# Tuning a nanobody against dihydroorotate dehydrogenase

The starting design is a nanobody that sits across two helices of its target, dihydroorotate dehydrogenase, and reaches over a neighbouring loop to a pair of strands.

Target sequence: MEKIVFLYVTTFSPEEAEKIGKILLEKRLCACVNIYPGVRSHYWWKGKIDSSEEAIMMVKTRESLISEAERVIKENHSYTCPCIAKIPVEIIFKPFEEWLLKETEG

Starting nanobody: QLQLVESGGGLVQAGGSLRLSCTASGSSHFMGWFRQGPGKEREFVASILWNIGLTYYADSVKGRFTISRDNAKNTLYLQMNSLKSEDTAVYYCAAIQRFGGDLTVGHWGKGTRVTVSS

All structures and shifts in binding described here are computed, and none has been checked by experiment. Residues are numbered sequentially along each chain, without an antibody scheme.

On the helical side, binder Leu54 lies against target Glu15, Glu16 and Lys19. Binder Ile52 contacts target Lys19 and Asn76, with a backbone hydrogen bond to the lysine. Binder His29 and Asn51 hydrogen-bond to the target backbone at His77 and Glu75, respectively. Binder Phe30 and Leu49 rest on target Ser78, and binder Tyr56 on target Phe12.

In CDR3, Arg98 lies against target Phe12 and Tyr79 and pairs backbones with Thr80. Binder Phe99 meets target Trp45 and Thr80, while binder Asp102 hydrogen-bonds to that tryptophan and forms a salt bridge with target Lys46.

## Round 1: Phe30 to Tyr, Ile52 to Val, Leu54 to Tyr, Gly100 to Tyr

Predicted affinity decreases, so the start remains the working design. The variant cannot be placed reliably. Shortening binder Ile52 while enlarging Leu54 might spoil their shared fit around target Lys19, but any of the swaps could be responsible.

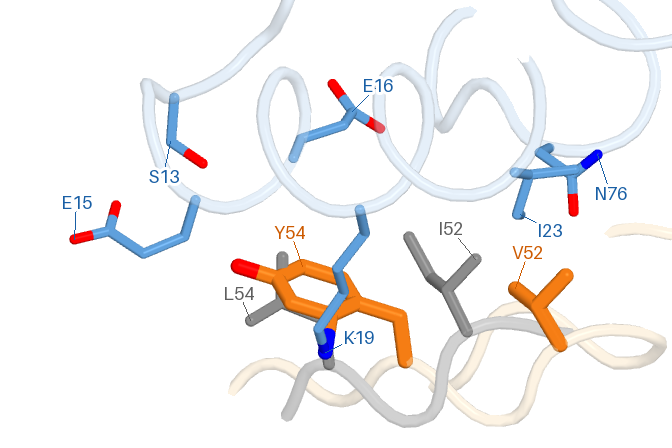
Leu54 to Tyr and Ile52 to Val near target Glu15, Glu16 and Lys19, with old side chains gray, new ones orange and target residues blue. The close-ups each come from a single predicted structure, whose polar contacts are dashed; the text counts only contacts that most of the models share.

## Round 2: Ile52 to Gln, Leu54 to Asn, Arg98 to Leu

This variant is less likely to bind, by the model, and is dropped. Its pose is uncertain. Binder Ile52 and Leu54 can cover the carbon stems of charged target residues such as Lys19, a job that polar amides probably do less well.

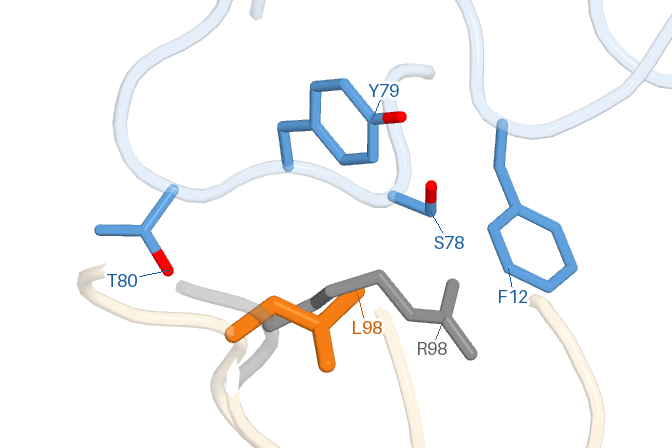
Arg98 to Leu near target Phe12 and Tyr79, overlaid on the earlier pose.

## Round 3: Phe30 to Leu, Leu54 to Lys, Arg98 to Lys, Gly100 to Asn

The set is predicted to be severely damaging and is discarded. No dependable pose emerges. Lysine at binder position 54 could repel target Lys19, while at 98 it keeps the charge but lacks arginine's flat group, which suits aromatic neighbours.

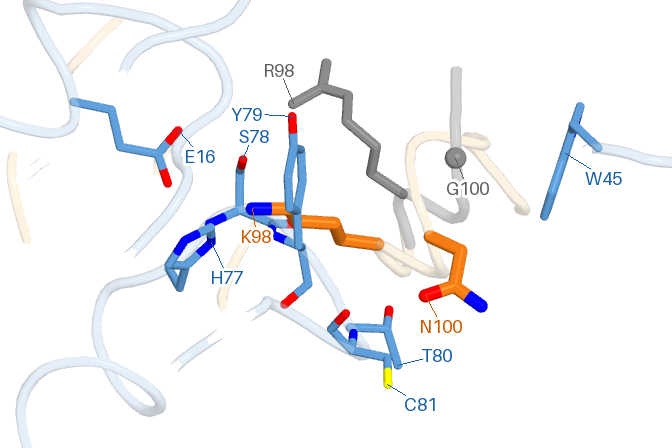
Arg98 to Lys and Gly100 to Asn near target Trp45, Tyr79 and Thr80, overlaid on the earlier pose.

## Round 4: Leu49 to Phe, Leu54 to Val, Phe99 to Arg, Gly100 to Arg

The result is inferior by the score, and the working design stands. The swaps alter binder residues that rest on target Ser78, the Glu15 helix and Trp45, but without a trustworthy pose the contacts cannot explain the loss.

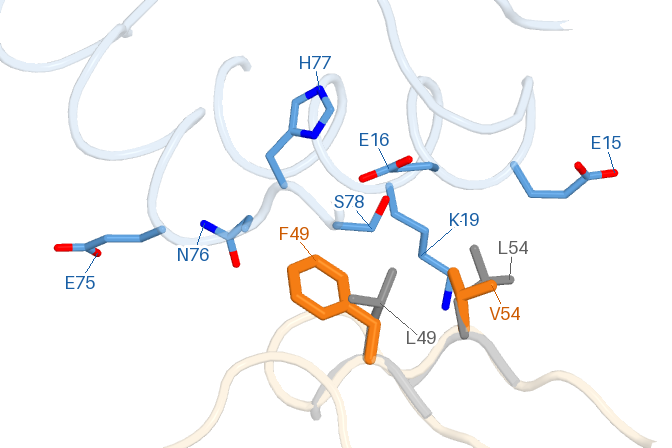
Leu49 to Phe and Leu54 to Val near target Glu16, Lys19 and Ser78.

## Round 5: Ile52 to Val, Gly101 to Ala

Predicted affinity falls, and neither swap is kept. The new geometry is unresolved. Valine may reach target Lys19 and Asn76 less well, or alanine may restrict CDR3 where glycine only grazes target Tyr43.

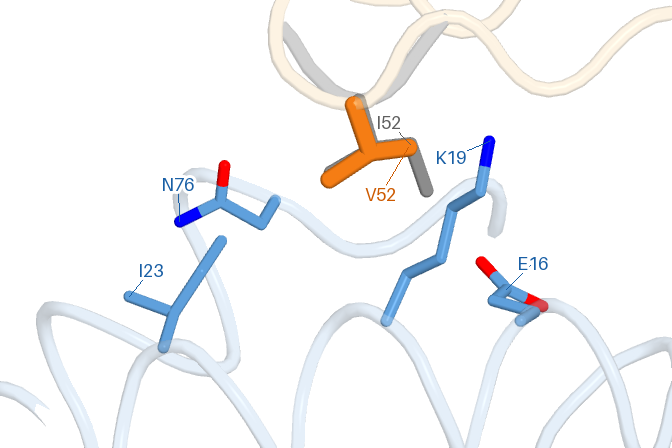
Ile52 to Val beside target Lys19 and Asn76.

## Round 6: His29 to Asn, Gly100 to Arg

Predicted affinity increases, and this becomes the working design. Binder Gly100 hardly reaches target Tyr43 and Trp45, whereas arginine lies against Tyr43 and Tyr79 and forms a salt bridge with target Glu54. A long, positive side chain suits this mix of rings and acid. Binder Asn29 preserves the hydrogen bond to the target's His77 backbone.

Nearby, binder Phe99 trades target Thr80 for Tyr43, binder Gln97 picks up Thr80, and the bridge to target Lys46 disappears. The arginine is a plausible contributor, although it is not tested alone and does not rescue round 4.

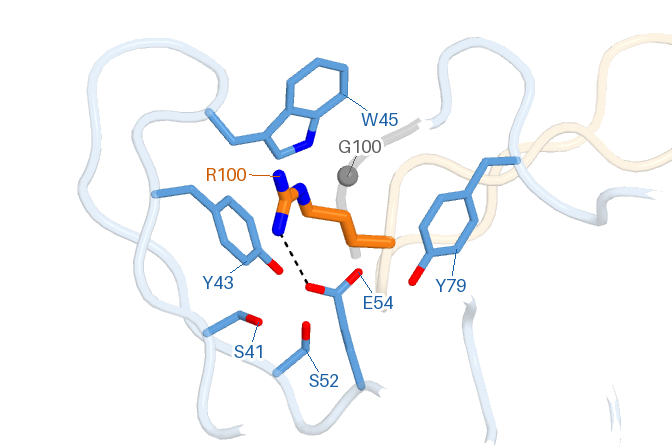
Gly100 to Arg among target Tyr43, Glu54 and Tyr79.

## Round 7: Phe30 to Leu, Leu54 to Ile, Phe99 to His, Asp102 to His

Together these are predicted to be advantageous, and all four carry forward. Binder His102 keeps the packing and hydrogen bond with target Trp45 and adds a hydrogen bond to target Asp50, an acid that probably suits histidine better than another aspartate.

Binder His99 stays on target Trp45 and shifts from Tyr43 back to Thr80. Binder Ile54 covers the same helix residues as leucine, while Leu30 largely lets go of target Ser78. Their separate contributions are unknown.

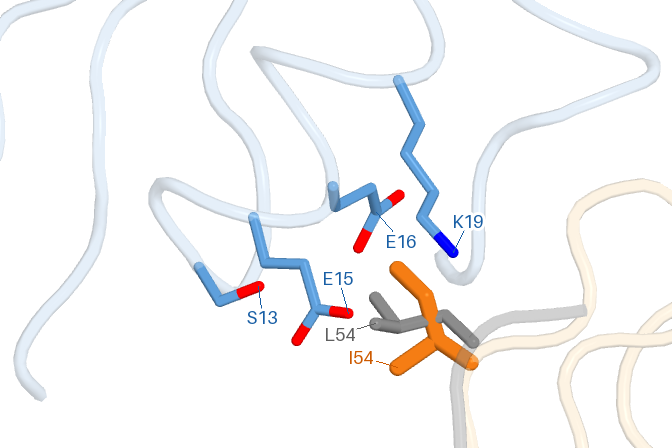
Leu54 to Ile against target Glu15, Glu16 and Lys19.

## Round 8: Ile54 to Arg, Arg98 to Leu

Predicted affinity drops sharply, so the pair is rejected. Binder Arg54 loses the packing on target Glu15 and Glu16 and brings its positive charge close to Lys19. Binder Ile52 also stops packing against that lysine, and binder Leu49 leaves target Glu16.

Binder Leu98 retains the contacts with target Phe12, Ser78 and Tyr79 and the backbone pairing with Thr80, which makes position 54 the likelier culprit.

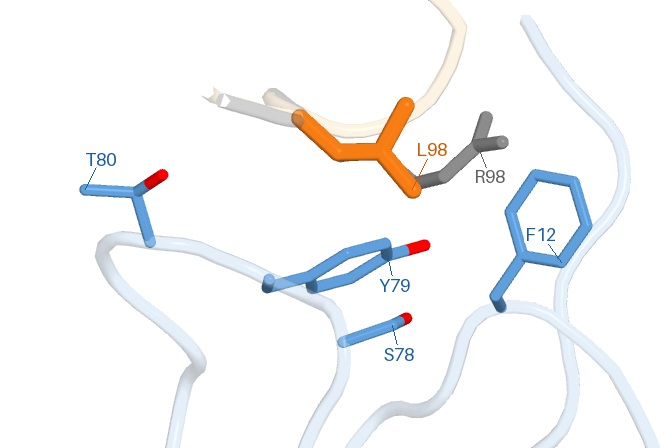
Arg98 to Leu beside target Phe12, Ser78, Tyr79 and Thr80.

## Round 9: Asn29 to Ile, Leu30 to Phe, Ile54 to Pro, Arg100 to Ala

By the model, this variant is far less likely to bind, and it is set aside. It has no reliable placement, but alanine cannot bridge to target Glu54, isoleucine lacks asparagine's hydrogen-bonding amide, and proline may distort CDR2.

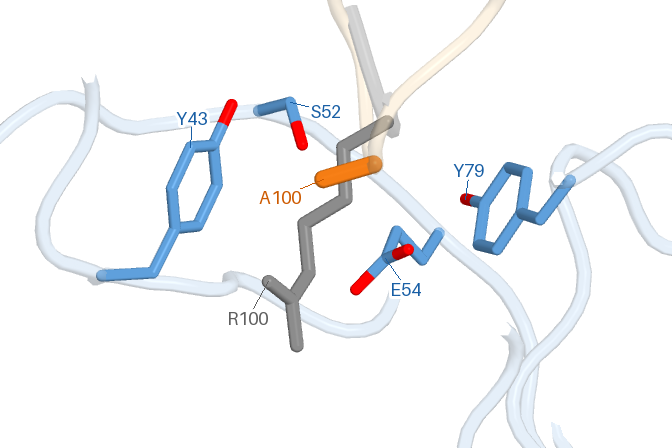
Arg100 to Ala near target Tyr43, Glu54 and Tyr79.

## Round 10: Ser28 to Thr, Ile52 to Ser, Gln97 to Arg

The combination is inferior by the score and is not kept. Binder Ile52 fits against target Glu16, Lys19 and Asn76; serine only brushes the last two and loses the backbone hydrogen bond to Lys19. Binder Ile54 also slips off target Glu15. The other swapped positions make little or no contact either way, so the smaller residue at 52 is the likely cause.

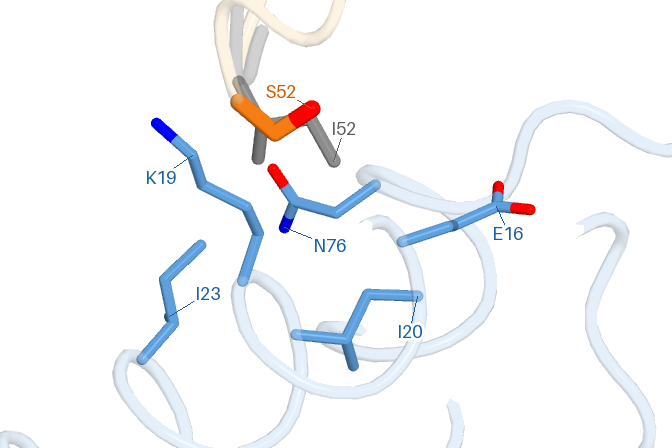
Ile52 to Ser near target Glu16, Lys19 and Asn76.

## Round 11: Ile52 to Ser, His99 to Gly, Arg100 to Pro, His102 to Gly

A large decrease in predicted affinity rules this set out. The pose is unresolved, but the swaps remove the side chains that engage target Trp45, Asp50 and Glu54 and trim the one beside Lys19, probably weakening both ends of the interface.

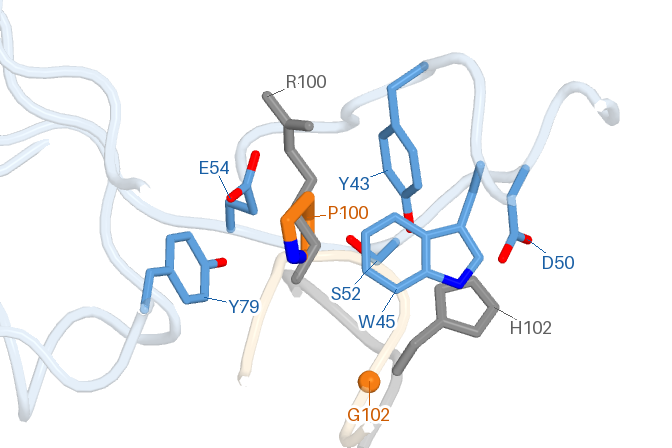
Arg100 to Pro and His102 to Gly near target Tyr43, Trp45, Asp50 and Glu54.

## Round 12: Asn51 to Leu, Gly101 to Thr, Leu103 to Glu

These swaps are predicted to be tolerated, with no clear gain, so the working design stays. Binder Leu51 exchanges a hydrogen bond to the target's Glu75 backbone for packing on Glu75 and Asn76. Binder Thr101 only skims the strands, and Glu103 makes no lasting contact. New hydrogen bonds appear from binder Asn29 and Arg98 without a net benefit.

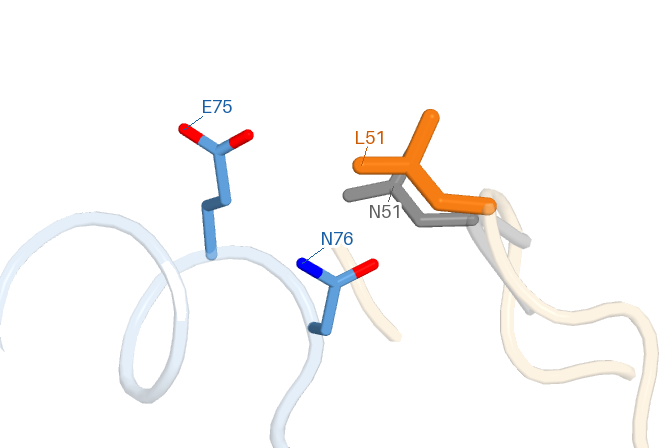
Asn51 to Leu beside target Glu75 and Asn76.

## Round 13: Ile54 to Leu, Gln97 to Glu, Gly101 to Ser, Gly106 to Ser

Predicted affinity is essentially unchanged, and nothing carries forward. Binder Leu54 covers target Glu15, Glu16 and Lys19 as isoleucine does, suggesting that either fits. The other three positions remain at the fringe or out of contact.

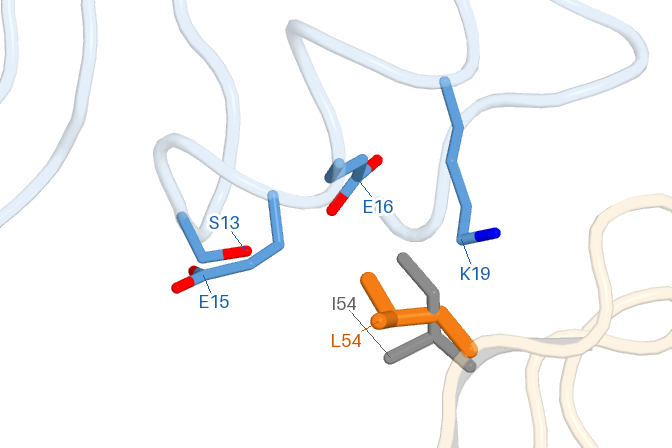
Ile54 to Leu against target Glu15, Glu16 and Lys19.

## Round 14: Arg98 to Asn, His102 to Trp

The pair is predicted to be highly damaging and is dropped. Binder Asn98 keeps target Tyr79 and the Thr80 backbone pairing but no longer reaches Phe12 or Ser78. Binder Trp102 still leans on target Trp45, yet loses the hydrogen bonds to it and to Asp50. Binder His99 and Arg100 also shed packing, so the disturbance appears to spread along CDR3.

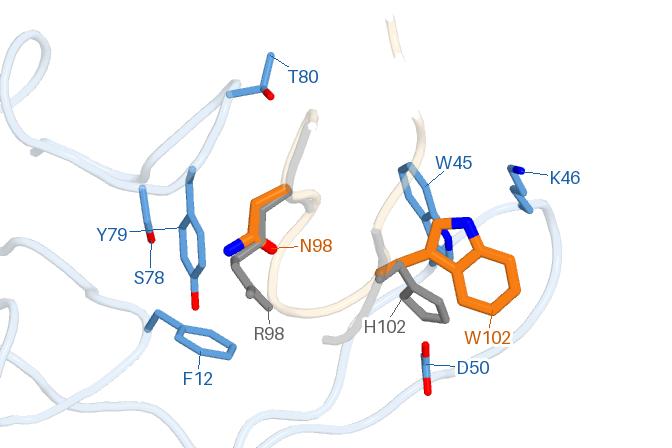
Arg98 to Asn and His102 to Trp near target Phe12, Trp45, Asp50 and Tyr79.

## Round 15: Asn51 to Leu, Tyr56 to Ser, Leu103 to Glu

This variant is superior by the score and becomes the working design. Binder Leu51 again gives up a hydrogen bond to settle on target Glu75 and Asn76. Binder Asn29 gains a hydrogen bond to the target's Lys74 backbone, and binder Arg98 gains one to target Ser78. Binder Ser56 loses tyrosine's contact with target Phe12, and Glu103 stays off the interface.

Round 12 shares two of these swaps, so the difference presumably lies in having Ser56 or keeping Gly101 in the binder. The contacts do not show why.

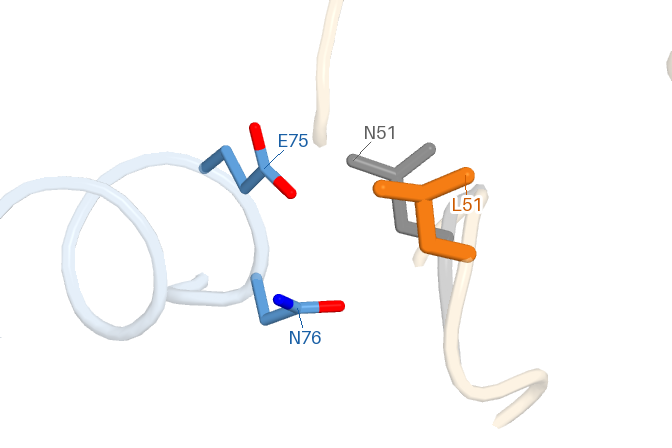
Asn51 to Leu next to target Glu75 and Asn76.

## Round 16: Leu49 to Glu, Ile54 to Asn

Binding is much less likely, by the model, and the working design is retained. No reliable pose is found. Glutamate at binder position 49 could repel target Glu16, which the leucine touches, while asparagine at 54 would remove nonpolar cover from the same helix.

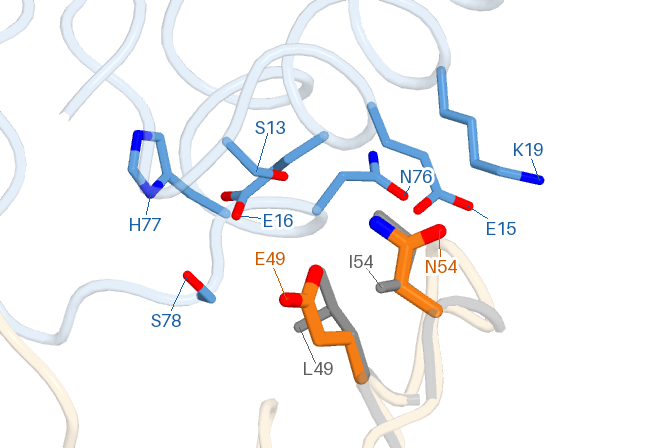
Leu49 to Glu and Ile54 to Asn near target Glu16, Lys19 and Ser78, overlaid on the earlier pose.

## The resulting design

The best design comes from round 15 and combines its swaps with those of rounds 6 and 7. It is far superior to the start by the score, and its interface is predicted with confidence.

Final nanobody: QLQLVESGGGLVQAGGSLRLSCTASGSSNLMGWFRQGPGKEREFVASILWLIGITSYADSVKGRFTISRDNAKNTLYLQMNSLKSEDTAVYYCAAIQRHRGHETVGHWGKGTRVTVSS

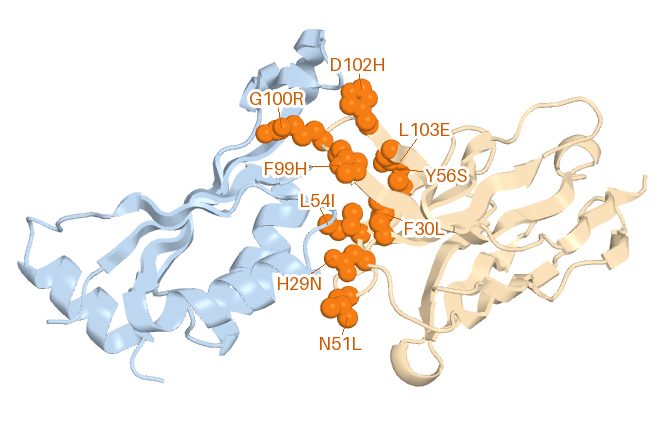
The final complex, with the target pale blue, the binder pale orange and side chains that differ from the start as orange spheres.

## What this target wants

On the helical side, the predictions favor aliphatic binder residues despite the target's charges: Leu49, Ile52, and Ile or Leu at 54, gathered around target Glu15, Glu16 and Lys19. Leucine also fits at binder position 51, and binder Asn29 supplies hydrogen bonds to the target backbone at Lys74, Glu75 and His77.

In CDR3, they favor side chains that combine flat surfaces with polar groups. Binder Arg98 spans target Phe12 and the Ser78 to Thr80 loop, and binder Arg100 reaches target Tyr43, Tyr79 and Glu54. Binder His99 and His102 meet target Trp45, with the latter also bonding to target Asp50.

The predictions argue against polar or positive residues at binder position 54, a smaller residue at 52, an acid at 49, and stripping away the CDR3 contacts. Because every round changes several residues, these preferences are inferences from combinations.